Client: A phenylalanine sits among the helices of my target site, with a cluster of arginines to one side and a lysine to the other. The protein is a bacterial nucleotidyltransferase, and I have a 68-residue minibinder for it.

Target sequence: MNLRSGDCSEIFSDLGETLDRLKEILDAPLDEHRFIMDGTIRRFRFCIELFWKIFSNFAEMEGKEVLSPRQAISQAYQMKWFDNETLWLDMLKDRNVMSHTYKKIKADAVYERIKRYYPEMKSTHEKLKKLYLNRVK

Starting binder: PRLRRITLPSLVKPYLIVERMADEGNEAAAEAWDAAVAASDGDTVEVPEELAEAIEEYEEEEERRRRQ

The two are predicted to dock like this:
């Protein structure tokens, strides 16, 4: 914070809600395949945007310089907020999937990868909440 | 080109509204939001004022319906 105003609990609650919306669509039946795929990818992209912005803010509060999403992930890894840096870098690459490709041929592949990404994002959210509660106190 | 700045603690609520707008078929709102977020490099996102206004109008309509 800025974040240092005491809005940190609200940010973690909002991140949790965003992750819950991703989980809901991942659990949805694929009876409208394209709608489910497009919605899943859209929700994932926002989850990743939110995570790296949060990583950047916390890293800067610790005195680290962050100039890009990749640097935000690198700093989060060095701070041990997660163990699997490669997976987070893969998520960043998938955030940037091109519109044409994303909507037609590769959406199924990205969707399947997002199923593997969700547990990692959820675990990181829980770890950050535990660290944040201790720091606020 | 009128833009509204939205900063990290305040990004999630407008996003959730855009998500519901997209579920109801407003793909243009979703595309505009996605573009604005993708263009951001920090914890601030600049969205078209028309999108910000549409989000606010949608939220107000939802609140009226919930009150009934």
């Amino acid at each position: 914070m800025n974040l240092r105003s005491g809005d940190c609990s609200e940010i973690f609650s909002d991140l949790g809600e965003t992750l819950d919306r991703l989980k809901e669509i991942l659990d949805a039946p694929l009876d409208e395949h394209r709608f489910i795929m497009d919605g899943t990818i859209r929700r994932f992209r926002f989850c990743i945007e939110l995570f790296w912005k949060i990583f950047s803010n916390f890293a800067e509060m610790e005195g680290k310089e962050v100039l890009s999403p990749r640097q935000a992930i690198s700093q989060a890894y060095q701070m041990k907020w997660f163990d699997n840096e490669t997976l987070w870098l893969d998520m960043l690459k998938d955030r940037n999937v091109m519109s044409h490709t994303y909507k037609k041929i590769k959406a199924d592949a990205v969707y399947e990868r997002i199923k593997r990404y969700y547990p990692e994002m959820k675990s990181t959210h829980e770890k950050l909440k535990k660290l944040y509660l201790n720091r606020v106190k | 080109p009128r833009l509204r700045r939205i900063t990290l603690p305040s990004l999630v609520k407008p996003y959730l509204i855009v998500e519901r707008m997209a579920d109801e078929g407003n793909e243009a709102a979703a595309e505009a939001w996605d573009a604005a977020v993708a263009a951001s490099d920090g914890d601030t996102v600049e969205v078209p004022e028309e999108l910000a206004e549409a989000i606010e109008e949608y939220e107000e309509e939802e609140e009226r319906r919930r009150r009934q």

Consultant: All the structures and effects we discuss come from computation, not from experiment.

Client: What happens on swapping the binder's valine 37 to serine, in its second helix?

Consultant: The predicted effect is strongly negative. Val37 rests against the target's Glu49, and with serine the binder has no reliable placement. A small hydroxyl side chain probably cannot replace valine's packing against the glutamate's carbon stem.

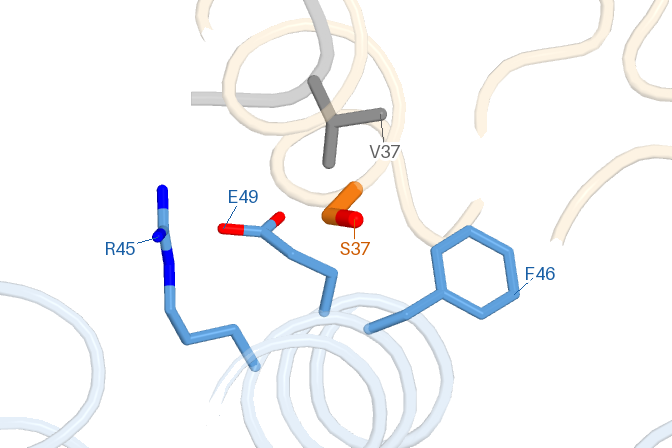
Valine 37 to serine is overlaid on the earlier pose, with the old side chain gray, the new one orange and target Arg45, Phe46 and Glu49 blue. Here and below, any dashes link polar atoms that lie close in one sampled model; a bond that most other predictions lack is treated as absent in the text.

Client: And glutamate 19 to aspartate, in the first helix?

Consultant: The predicted effect is neutral. Glu19 forms salt bridges with the target's Arg21 and Arg43, and the shorter aspartate adds Arg42. However, the binder shifts, and its Leu8 and Leu11 leave the target's Lys53. Gains and losses may cancel, and the starting sequence remains the working design.

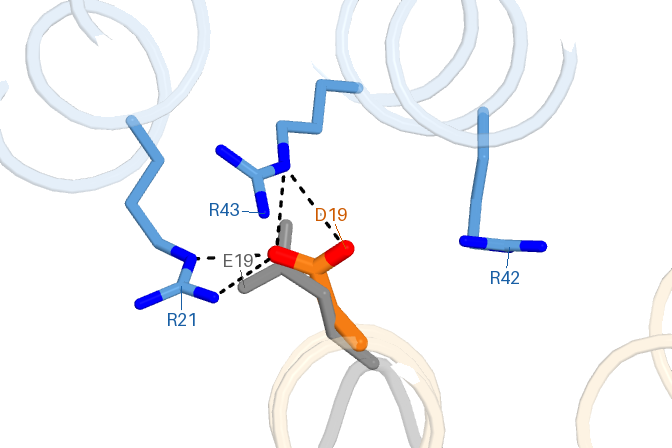
Glutamate 19 to aspartate is shown with target Arg21, Arg42 and Arg43.

Client: What about leucine 16 to isoleucine, alanine 22 to valine and serine 40 to glutamate?

Consultant: Together they have a strongly negative predicted effect. Leu16 lies against the target's Glu17, Ala22 grazes its Arg42, and Ser40 hydrogen-bonds to its Lys53. No dependable complex emerges afterward. Branching in the helix or losing the loop's hydrogen bond could be responsible.

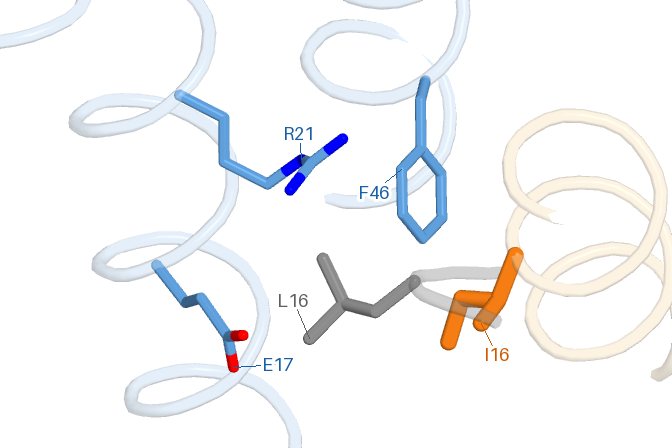
Leucine 16 to isoleucine appears beside target Glu17, Arg21 and Phe46.

Client: How does leucine 11 to tryptophan fare?

Consultant: Its predicted effect is strongly negative. Leu11, in the first helix, leans on the target's Lys53, whereas the tryptophan design finds no convincing fit. The double ring may be too bulky for that space.

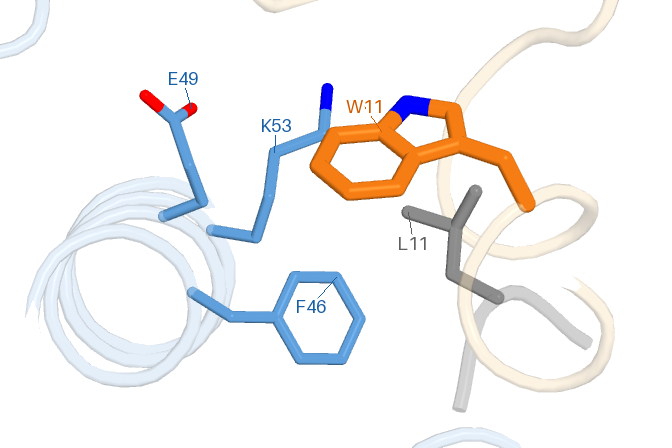
Leucine 11 to tryptophan is drawn with target Phe46, Glu49 and Lys53.

Client: Suppose we change aspartate 23 to tyrosine, serine 40 to histidine and glycine 42 to isoleucine.

Consultant: The predicted effect is negative by a wide margin. Asp23 pairs with the target's Arg43, while Ser40 and the Gly42 backbone hydrogen-bond to its Lys53. This design has no trustworthy pose. It removes a charge and adds bulk to the loop, but those effects cannot be separated.

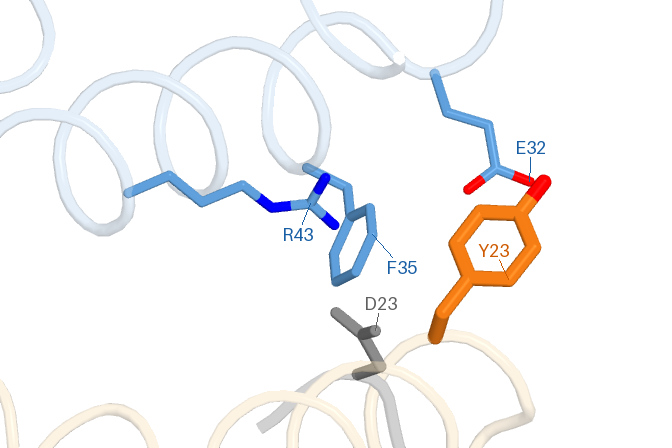
Aspartate 23 to tyrosine is shown near target Glu32, Phe35 and Arg43.

Client: What does valine 12 to proline do?

Consultant: It has a large negative predicted effect. Val12 nestles against the target's Asp14 and Leu50, and with proline the binder's position becomes uncertain. Proline lacks the backbone hydrogen used in helical bonding, so it may distort the first helix.

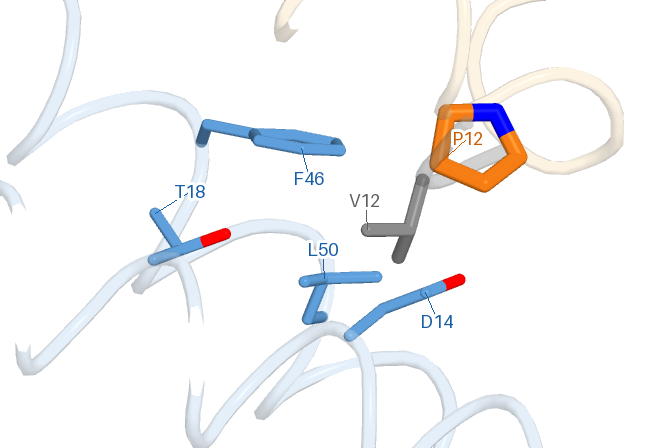
Valine 12 to proline appears among target Asp14, Thr18, Phe46 and Leu50.

Client: And aspartate 43 to methionine, in the loop after the second helix?

Consultant: The predicted effect is strongly positive, and this becomes the working design. Asp43 only brushes the target's Lys53 and Asn57, while methionine packs against both. The binder's Val12 also gains contact with the target's Phe46. A longer, uncharged side chain seems better able to lie along this surface.

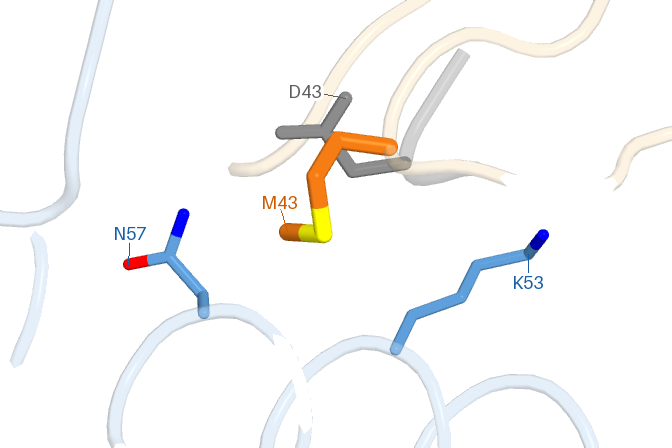
Aspartate 43 to methionine is shown with target Lys53 and Asn57.

Client: From there, what about proline 9 to alanine with methionine 43 to leucine?

Consultant: For that pair, the predicted effect is strongly negative. Pro9 starts the first helix against the target's Glu10 and Ile11, and Met43 covers its Lys53 and Asn57. With both altered, no credible arrangement appears. Packing may suffer at either spot, so neither swap takes the blame alone.

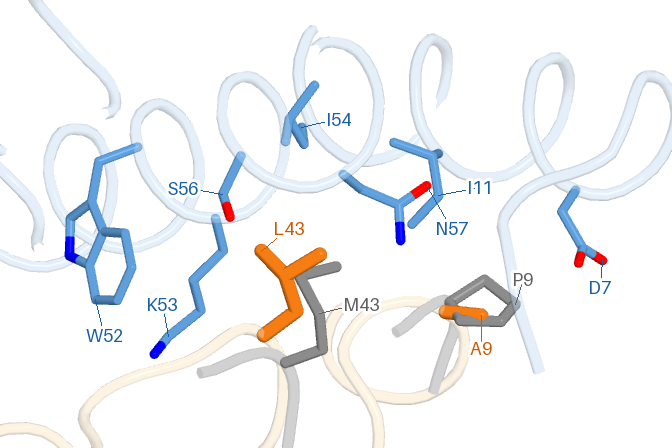
Proline 9 to alanine and methionine 43 to leucine are overlaid on the earlier pose near target Ile11, Lys53 and Asn57.

Client: How about leucine 16 to aspartate?

Consultant: The predicted effect is heavily negative. Leu16 contacts the target's Glu17, and the aspartate design cannot be placed with confidence. It probably trades nonpolar packing for repulsion between two acids.

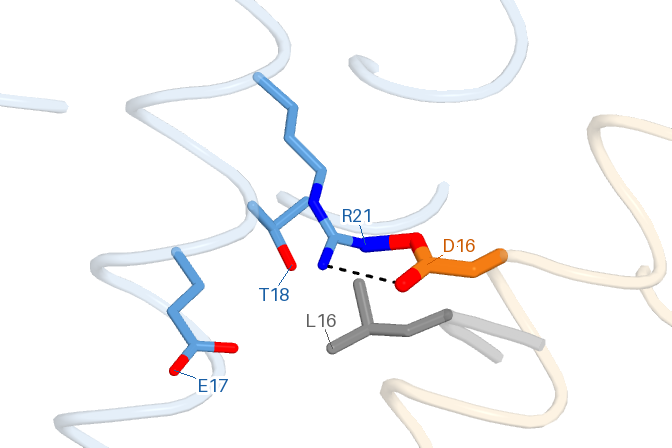
Leucine 16 to aspartate is drawn beside target Glu17, Thr18 and Arg21.

Client: And alanine 22 to glycine with glutamate 27 to asparagine?

Consultant: Again the predicted effect is strongly negative. Ala22 lightly touches the target's Arg42, and Glu27, in the second helix, forms a salt bridge with it. The new design has no settled pose. Glycine may loosen the first helix, and asparagine removes a charge; either could matter.

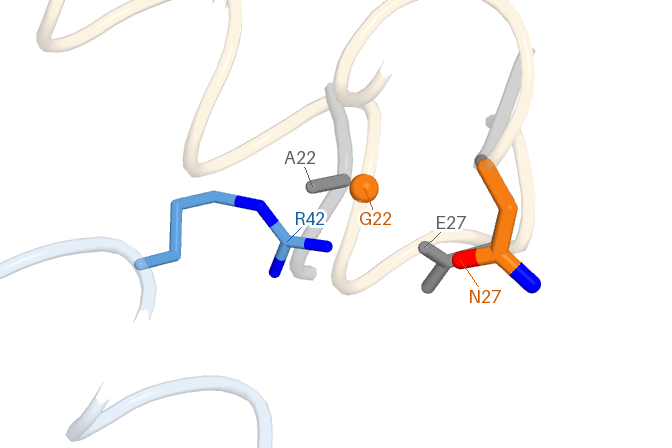
Alanine 22 to glycine and glutamate 27 to asparagine are overlaid on the earlier pose beside target Arg42.

Client: What comes of proline 9 to alanine, glutamate 27 to aspartate and aspartate 34 to glutamate?

Consultant: The predicted effect is negative. Ala9 loses proline's packing on the target's Ile11 and only skims its Glu10. Asp27 has no lasting contact, and Glu34 keeps the target's Arg45, but both positions lose their bridges to its Arg42. This suggests that an acid's reach matters as well as its charge, though no swap is isolated.

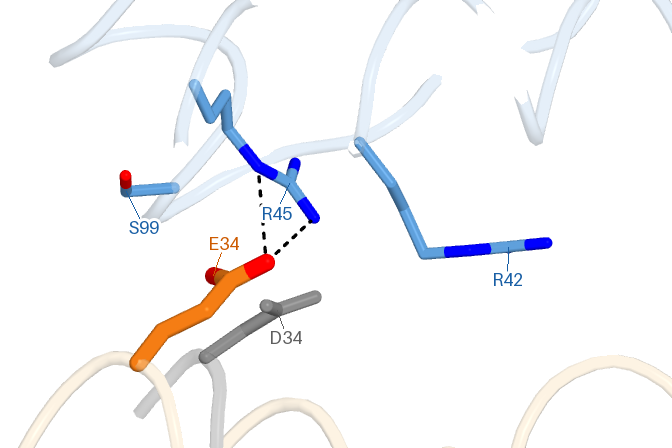
Aspartate 34 to glutamate appears with target Arg42, Arg45 and Ser99.

Client: What if glutamate 19 to aspartate comes with methionine 43 to leucine?

Consultant: The predicted effect is positive, and both swaps enter the working design. Asp19 bridges the target's Arg42 as well as Arg21 and Arg43. Leu43 keeps the target's Lys53 and exchanges Asn57 for Trp52. The binder's Asp23 also gains a bridge to Arg42, while its Ser40 lets go of Lys53. Since Asp19 alone is neutral in the starting design, the benefit could come from leucine or from the combination.

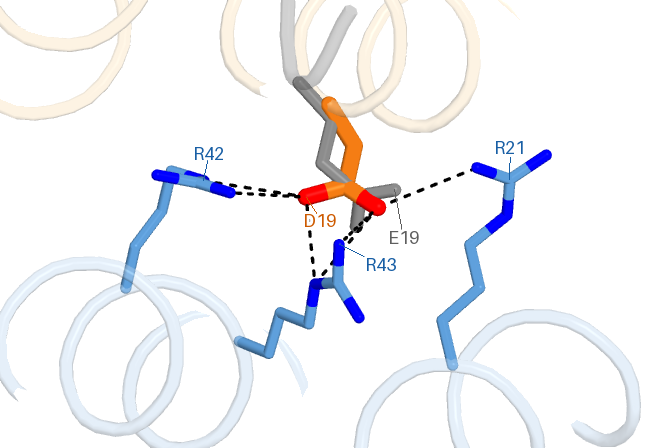
Glutamate 19 to aspartate is drawn among target Arg21, Arg42 and Arg43.

Client: How does valine 12 to isoleucine compare with that?

Consultant: It has a strongly negative predicted effect. Isoleucine retains the target's Asp14 and Leu50 and adds Phe46, but the binder moves. Its Leu8, Pro9 and Leu11 lose the target's Ile54, Asp7 and Phe46, respectively. One extra carbon may be enough to push the helix out of position.

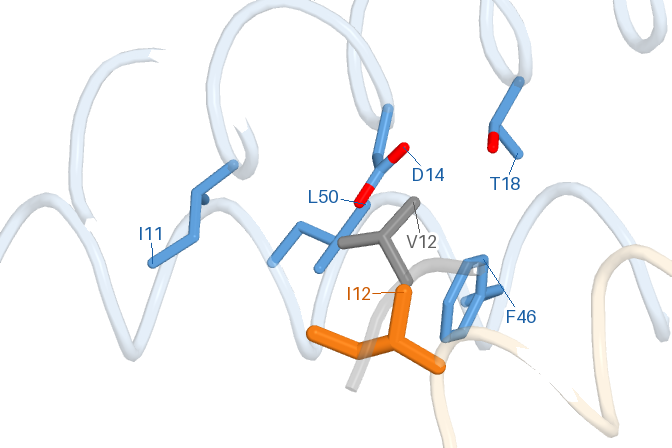
Valine 12 to isoleucine is shown with target Asp14, Phe46 and Leu50.

Client: And glutamate 27 to aspartate with leucine 43 to methionine?

Consultant: Here the predicted effect is strongly negative. Leu43 sits against the target's Trp52 and Lys53, whereas Met43 merely grazes its Glu49 in a shifted pose. The binder's Leu8 also comes off the target's Lys53 and Ile54. Position 27 has no steady contact before or after, so the contacts do not explain what causes the shift.

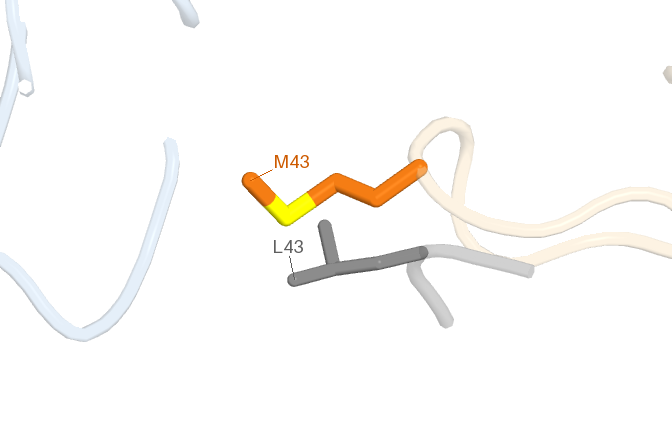
Leucine 43 to methionine is shown with the old binder overlaid on the new pose and no target residue near enough to draw.

Client: What about serine 40 to glycine, glycine 42 to asparagine and leucine 43 to methionine?

Consultant: Their joint predicted effect is positive, making this the working design. Position 40 has no steady contact either way. Asn42 gives up glycine's backbone hydrogen bond to the target's Lys53 and rests on its Ser68, while the binder's Asp41 picks up a backbone bond to that lysine. Position 43 moves from the target's Trp52 and Lys53 to Ser56, Asn57 and Glu60, adding a backbone hydrogen bond to Asn57. Relocating the flexible glycine may let the loop settle differently, but the credit belongs to the group.

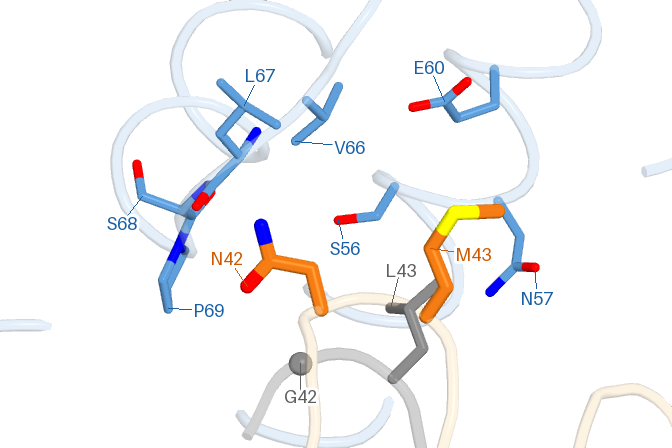
Leucine 43 to methionine and glycine 42 to asparagine appear with target Ser56, Asn57, Glu60 and Ser68.

Client: And valine 12 to leucine?

Consultant: The predicted effect is strongly negative. Leucine keeps the target's Asp14 but leaves Leu50 for Glu17. The binder shifts, and despite new hydrogen bonds, its Leu8, Pro9 and Leu16 lose the target's Ile11, Asp7 and Glu17, respectively. Like isoleucine, leucine seems too large here.

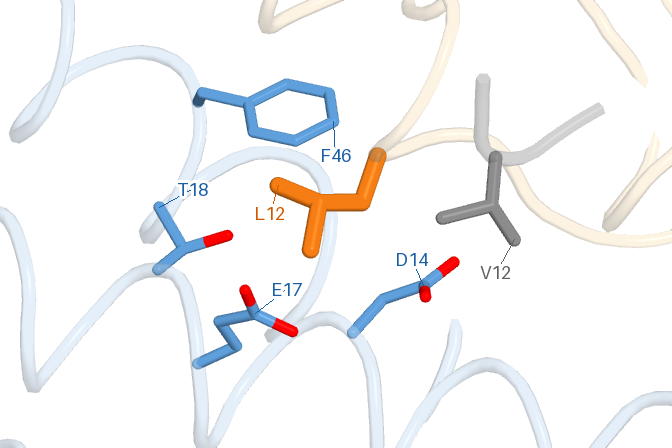
Valine 12 to leucine is shown with the old binder overlaid on the new pose, near target Asp14, Glu17, Thr18 and Phe46.

Client: Which design is best overall?

Consultant: It is the one carrying glutamate 19 to aspartate, serine 40 to glycine, glycine 42 to asparagine and aspartate 43 to methionine. Relative to the start, the predicted effect is strongly positive, and the interface is modelled with confidence.

Final binder: PRLRRITLPSLVKPYLIVDRMADEGNEAAAEAWDAAVAAGDNMTVEVPEELAEAIEEYEEEEERRRRQ

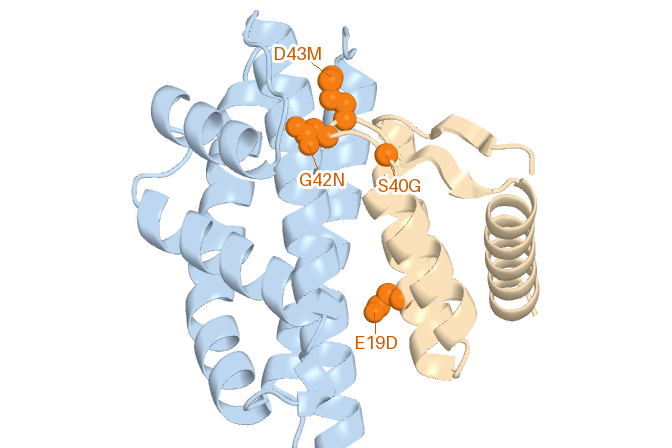
The whole final complex shows the target in pale blue and the binder in pale orange, with side chains that differ from the start as orange spheres.

Client: So what does this target want from a binder?

Consultant: The predictions favor closely fitted nonpolar side chains in and just before the first helix, at Leu8, Pro9, Leu11, Val12 and Leu16, plus Val37 on the second. The binder's Tyr15, Val18 and Trp33 surround the target's Phe46, though no swap tests them.

They also favor acids facing the arginines, with the binder's Asp19 and Asp23 meeting the target's Arg21, Arg42 and Arg43, and its Asp34 meeting Arg45. The binder's loop does best offering backbone hydrogen bonds to the target's Lys53 and a hydrophobic residue at position 43, either methionine or leucine depending on the accompanying swaps.

They argue against proline or larger side chains at binder position 12, tryptophan at 11, aspartate at 16 and serine at 37. Several of the target's charged residues serve as packing surfaces, so a charge on the target does not always call for a polar partner.